Student: The target is a TetR/AcrR family transcriptional regulator from Achromobacter.

Target sequence: MTKETRRRDRIFLAAESLFALHGYNGVSIRDISKSADVNSALVQYYFGTKESLYRSIFEQRYRSVTDERLSRIELISPDKDKRAWTHALVQVWVAPSLLLTKKRGGARFIRLLAREYYDPESEQRGIIKEYFDPSARVFIGKLRQVFPQASNSDIAYAYQSMITLLLTLGVSARQAIRLSDGDAAKSLEQRVAYIVDFVAAGVFESLSGSR

Starting binder: NDKILKKLKKELLKKAKKYAKDDSDDAIDNLEDEAYKIEDEYKEKHDIEQEDVDEIHEKVIKYYKKLKKEQ

Predicted structure:
């Protein structure tokens, strides 16, 4: 690995961690340069403005997840068992987040993403609309194939609900561990499997017309 | 896994002390290169999560910076 690549990665990871902890408005270029142990000119050289650095984090992290999701979802064939079909779709959308959490800084990115999703200023930055909505529309199209009679509103809320629960994968199981006296201290794979089962059941039930 | 993570942290803190005495501009780069190799070895040998390793790495870098300041 080159010294330049190491320094660029250090800046990226430092910025990601600080944004995840303090939010967009709570972090300066100076904070990032101090954390990465580089001067501010080098931060600006690699990433430009604070805004462009912030955007580059979402662009870079999401591209790897999106490519995996889109390749896997194309392999899922229609199934007359709508419960199994829904479960397969949810599985391929949730599972690539597991890969992200195995990469350096990946868990911090999930926290940053959750913070961006819930930030009142998110609409003005447009990051979710630009980077996340296009792939969301692909998944929504697949749900419409499974549930052709479901309303657009129901499908959109099912997707939003799934994303909300998926973001929980990166936040923590700390409360579940406390409430279960340690029993919920499961592997990441087991937690992902639980989330997939729970989400798929909820999506199926909400879209199958049983209300 | 607490024992494994404590052992990893202790090993990385030792490296931070070594590189804190290195006056070159490359000291932090060299620390991180060696730290990542050690972290990867631990992840290969043990069932530990990357998130916990990242937390340790951040604390080790903070310790390195503290030692650099005290010089």
């Amino acid at each position: 690995m080159t010294k330049e690549t190491r320094r660029r990665d250090r800046i990226f990871l430092a910025a990601e961690s600080l944004f995840a902890l303090h939010g967009y408005n709570g972090v300066s270029i100076r904070d990032i340069s101090k954390s990465a142990d580089v001067n501010s000119a080098l931060v600006q050289y690699y990433f430009g403005t604070k805004e462009s650095l912030y955007r580059s984090i979402f662009e870079q992290r999401y591209r790897s997840v999106t490519d995996e999701r889109l390749s896997r979802i194309e392999l899922i064939s229609p199934d007359k068992d709508k419960r199994a079909w829904t479960h397969a779709l949810v599985q391929v959308w949730v599972a690539p987040s597991l890969l992200l959490t195995k990469k350096r800084g990946g868990a911090r990115f999930i926290r940053l993403l959750a913070r961006e999703y819930y930030d009142p200023e998110s609409e003005q930055r447009g990051i979710i609309k630009e980077y996340f909505d296009p792939s969301a529309r692909v998944f929504i199209g697949k749900l419409r194939q499974v549930f052709p009679q479901a309303s657009n509103s129901d499908i959109a809320y099912a997707y939003q609900s799934m994303i909300t629960l998926l973001l929980t994968l990166g936040v923590s199981a700390r409360q579940a561990i406390r409430l279960s006296d340690g029993d919920a201290a499961k592997s990441l794979e087991q937690r992902v499997a639980y989330i997939v089962d729970f989400v798929a059941a909820g999506v199926f039930e909400s879209l199958s017309g049983s209300r | 896994n607490d024992k494994i993570l404590k052992k990893l942290k202790k090993e990385l803190l030792k490296k931070a002390k070594k590189y804190a005495k290195d006056d070159s501009d490359d000291a932090i780069d060299n620390l991180e290169d060696e730290a990542y190799k050690i972290e990867d070895e631990y992840k290969e040998k043990h069932d530990i999560e990357q998130e916990d390793v990242d937390e340790i790495h951040e604390k080790v870098i903070k310790y390195y910076k503290k030692l650099k300041k005290e010089q």

Tutor: All structures and binding effects here come from computer modelling, not from measurement.

Student: What does the first trial, E55N in the binder's third helix, do?

Tutor: It is predicted to be advantageous. E55 only grazes the target's R108, whereas the shorter asparagine hydrogen-bonds to it. Binder E49 also loses a like-charge approach to target E189, and either change may help. This design becomes the template, the best so far, on which the next trial builds.

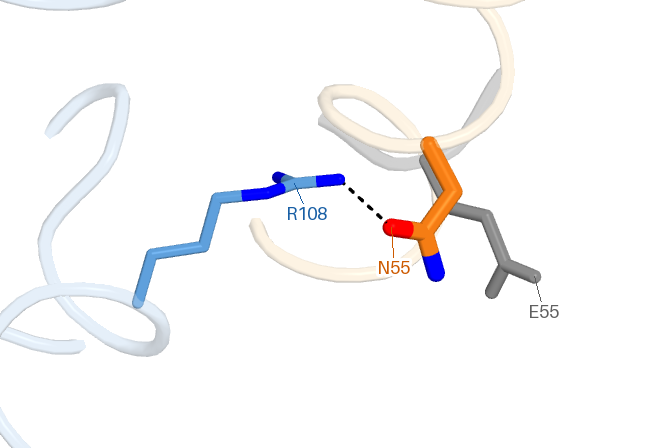
Binder mutation E55N beside target R108, with the old side chain gray, the new one orange and target residues blue. Throughout, dashed lines are the polar contacts of just the one model drawn; some don't hold up in repeat predictions, and the text doesn't count them.

Student: What about E51D with K65Q, in the same helix?

Tutor: Predicted affinity is much higher. D51 keeps the glutamate's contact with target A107 and salt bridge to R111, and adds a bridge to R108. Q65 gives up the lysine's hydrogen bond to the target's S35 backbone, keeps the one to K34, and gains one to D37. Neither mutation can take sole credit, and both enter the template.

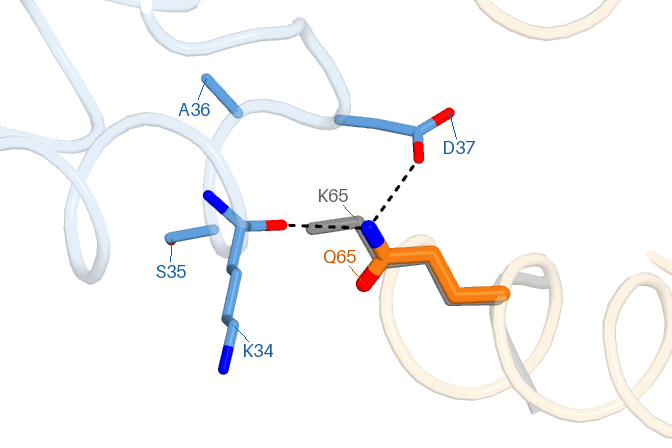
Binder mutation K65Q with target K34, S35, A36 and D37.

Student: And Y36E, in the second helix, with D51W?

Tutor: The calculation strongly disfavors them. E36 still lies against target R104 and forms salt bridges to it and R6. Tryptophan at 51 retains contact with A107 but cannot bridge to R108 or R111. The new bridges apparently fail to make up for losing that acid, the aromatic ring at 36, or both.

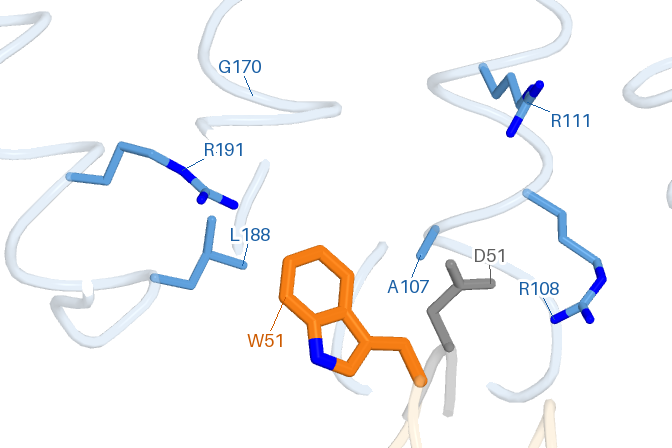
Binder mutation D51W with target A107, R108, R111, G170, L188 and R191.

Student: How do K14A and E49L fare?

Tutor: They are predicted to be tolerated, with no real gain, so the template stays. Position 14, in the first helix, has no lasting target contact as either residue. Loop position 49 trades a salt bridge with target R191 for a nonpolar contact with L188, perhaps an even exchange.

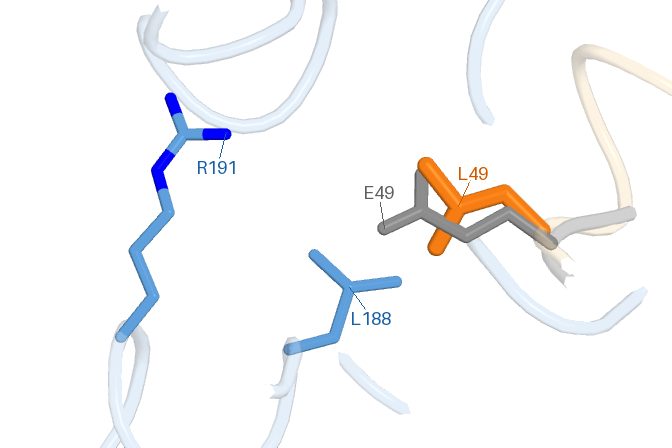
Binder mutation E49L with target L188 and R191.

Student: Next comes D54N with Y64E, in the third helix.

Tutor: That is predicted to be severely damaging. In the template, D54 rests against target R104 and hydrogen-bonds to the G105 backbone, while Y64 only brushes D37. The mutant cannot be placed reliably on the target, so its contacts are unknown. Removing an acid beside a basic loop could hurt, as could adding one near D37.

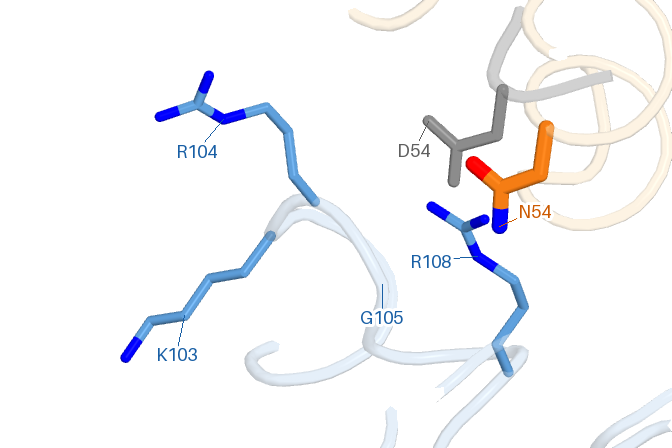
Binder mutation D54N with target K103, R104, G105 and R108.

Student: What happens with Q50G, near the start of that helix?

Tutor: It is predicted to diminish binding sharply. Q50 nestles against the target's K102, K103 and R104, while glycine makes only glancing contact with A107. The binder shifts, and its D26 and D29 lose their salt bridges to target R7. The glutamine therefore seems to help seat the whole binder.

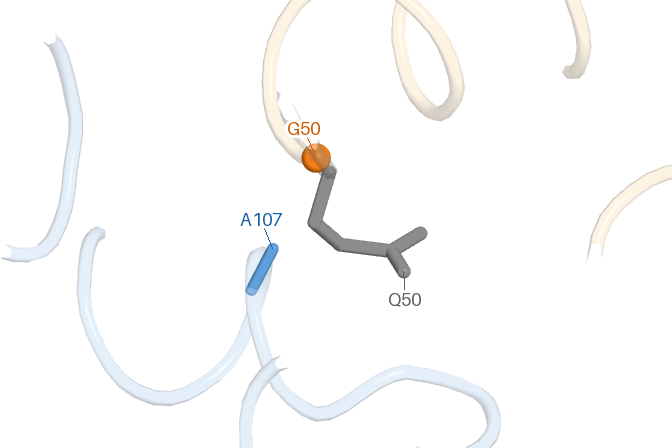
Binder mutation Q50G with target A107, the old binder laid onto the new pose.

Student: And Q50N together with the loop mutation D26E?

Tutor: Predicted affinity is lower. N50 touches target K102 and hydrogen-bonds to the K103 backbone, but no longer lies along K103 and R104. E26 keeps the aspartate's salt bridge to K3 and drops the one to R7. Binder D51 also loses its bridge to R108. Shortening residue 50 is a plausible cause, given the glycine result, but it is not isolated here.

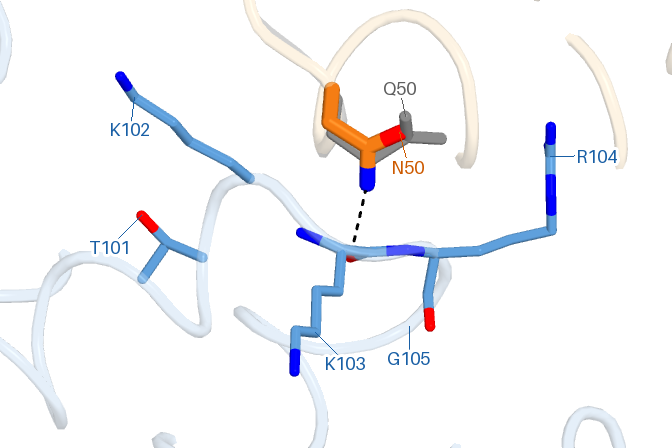
Binder mutation Q50N with target T101, K102, K103, R104 and G105.

Student: What does Y36F with D51E give?

Tutor: The pair is predicted to be tolerated, leaving the template unchanged. F36 stays against target R104 and also meets R6, so the tyrosine's hydroxyl looks dispensable. E51 holds A107 and R111 but loses the bridge to R108. This hints that either acid serves at 51 and that K65Q mattered in the earlier gain, though F36 could be masking a loss.

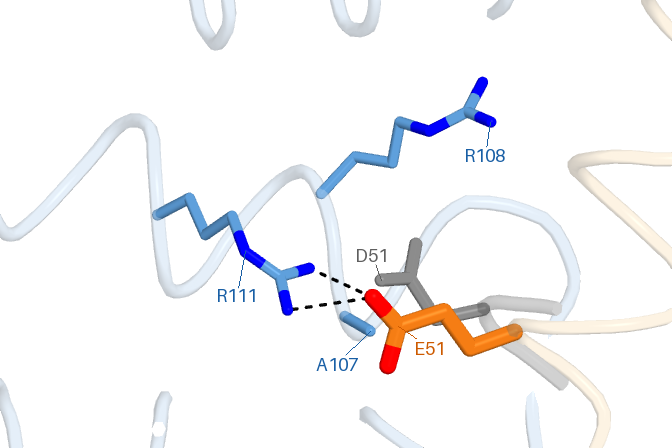
Binder mutation D51E with target A107, R108 and R111.

Student: How about D54S alone?

Tutor: It is predicted to be damaging. Serine only skims target G105 and R108, giving up the aspartate's contact with R104 and hydrogen bond to the G105 backbone. This loop probably wants a carboxylate, which accepts hydrogen bonds and complements the nearby positive charge. That would also fit the trial containing D54N.

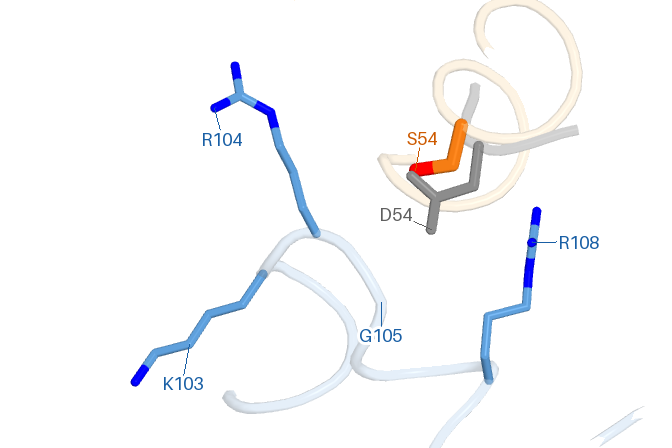
Binder mutation D54S with target K103, R104, G105 and R108.

Student: And D33G with N55V?

Tutor: These are disfavored by the calculation. Glycine removes D33's salt bridge and close contact with target R6, and may loosen the second helix. Valine's side chain cannot make N55's hydrogen bond to R108. Either loss could contribute.

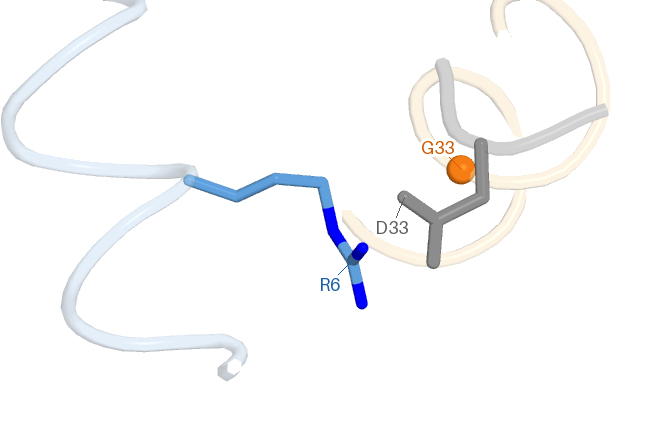
Binder mutation D33G with target R6.

Student: What about I28L and L31A, both in the second helix?

Tutor: Together they are predicted to boost binding, and both join the template. I28 lies against target R10, and leucine reaches D37 as well. Position 31 has no persistent target contact before or after. Binder E32 and Y36 now meet R6, while D33 eases away from it and D26 loses its bridges to K3 and R7. A subtly better fit of the helix may be responsible, through either mutation.

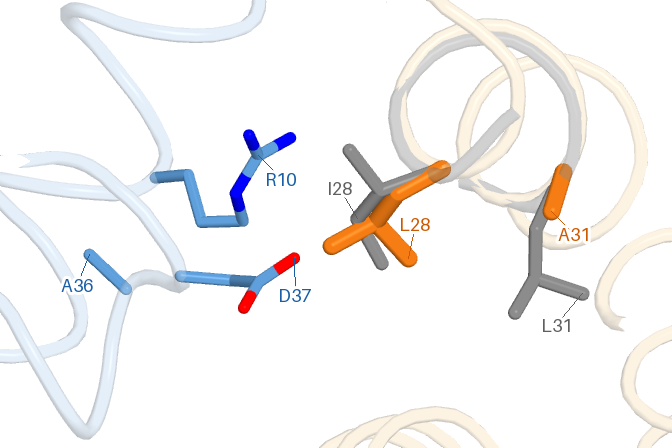
Binder mutations I28L and L31A with target R10, A36 and D37.

Student: Staying in that helix, what does E32Y do?

Tutor: Predicted affinity is far lower. E32 touches target R6 and R10 and forms a salt bridge with R10. Tyrosine keeps only the contact with R10, and binder D25 loses its backbone hydrogen bond to R7. A ring seems a poor substitute for negative charge among these arginines.

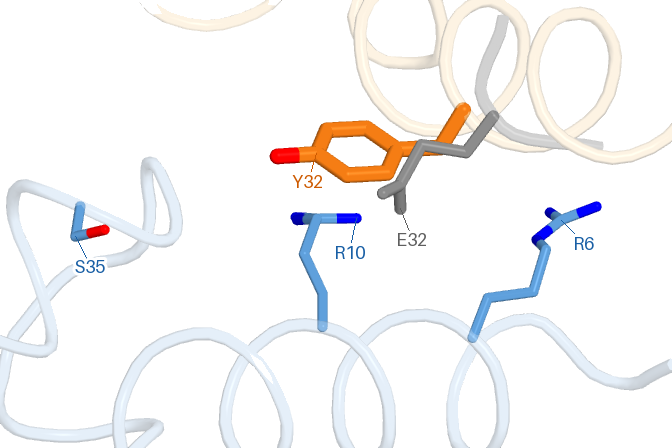
Binder mutation E32Y with target R6, R10 and S35.

Student: And when E32Y comes with D40W?

Tutor: The calculation strongly disfavors this too. Y32 again lacks the bridge to target R10, while W40 gives up D40's bridge to R104 and finds no stable partner. Since E32Y alone has a large predicted cost, the effect of D40W remains unclear.

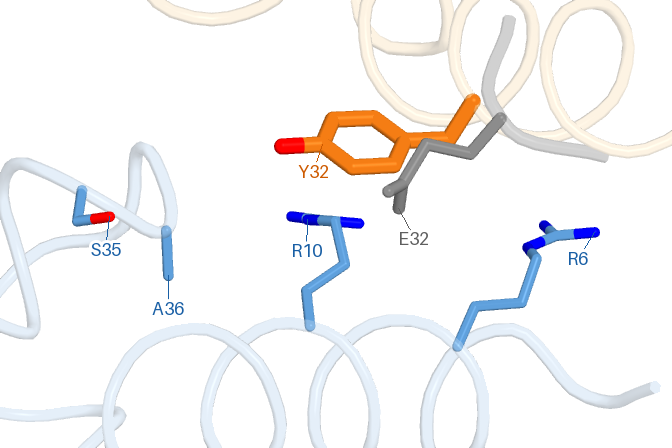
Binder mutation E32Y with target R6, R10, S35 and A36.

Student: What comes of D26N with N55D?

Tutor: Predicted affinity is essentially unchanged, and the template stays. D26 rests on target K3, whereas N26 only brushes K3 and R7. D55 loses the hydrogen bond to R108, but binder D51 gains a backbone hydrogen bond to that arginine, possibly compensating. An extra acid near an arginine evidently need not pair with it.

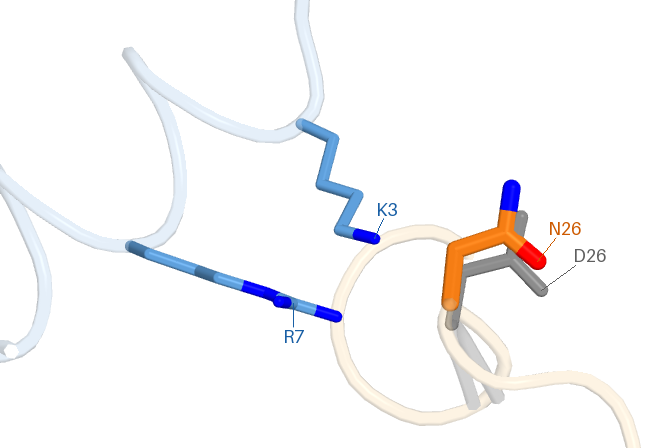
Binder mutation D26N with target K3 and R7.

Student: And E32R?

Tutor: It is predicted to diminish binding greatly. Arginine still touches target R10, but loses the salt bridge and the contact with R6, and brings positive charge to a positive patch. As with tyrosine, losing the acid is the likely cause, here perhaps with repulsion added.

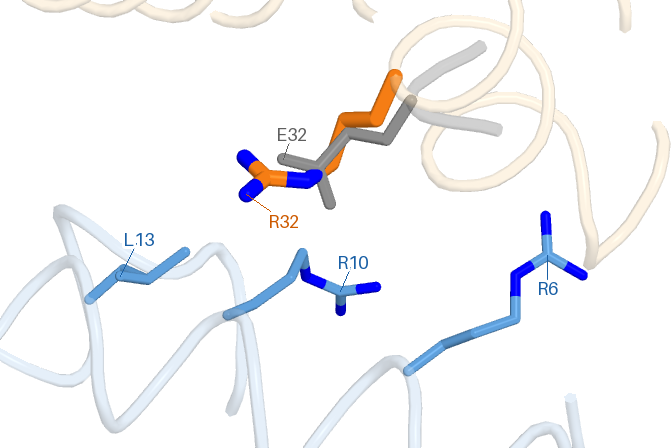
Binder mutation E32R with target R6, R10 and L13.

Student: Which design comes out best overall?

Tutor: The template carrying I28L, L31A, E51D, E55N and K65Q. Its predicted affinity is far higher than the starting binder's, and its interface is modelled with confidence.

Final binder: NDKILKKLKKELLKKAKKYAKDDSDDALDNAEDEAYKIEDEYKEKHDIEQDDVDNIHEKVIKYYQKLKKEQ

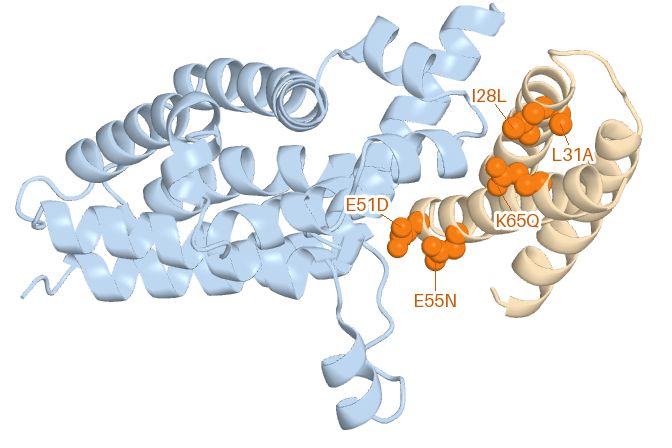
The whole final complex, with the target pale blue, the binder pale orange and side chains that differ from the start as orange spheres.

Student: So what does this target want from a binder?

Tutor: The predictions favor well-placed acids facing its basic surfaces. In the binder's second helix, D29, E32 and D33 engage target R6, R7 and R10, and D40 pairs with R104. In the third, D54 holds the R104–G105 loop, an acid at 51 meets R111, and E58 pairs with R108.

They also favor uncharged partners: glutamine at 50 along target K102 to R104, and asparagine at 55 beside R108. Glutamine at 65, leucine at 28 with alanine at 31, and an aromatic ring at 36 have support only from combined mutations. Positions 14, 26 and 49 appear more forgiving.

Single mutations give the clearest predicted warnings: avoid tyrosine or arginine at 32, glycine at 50 and serine at 54. Paired mutations also caution against tryptophan at 51 and glycine at 33.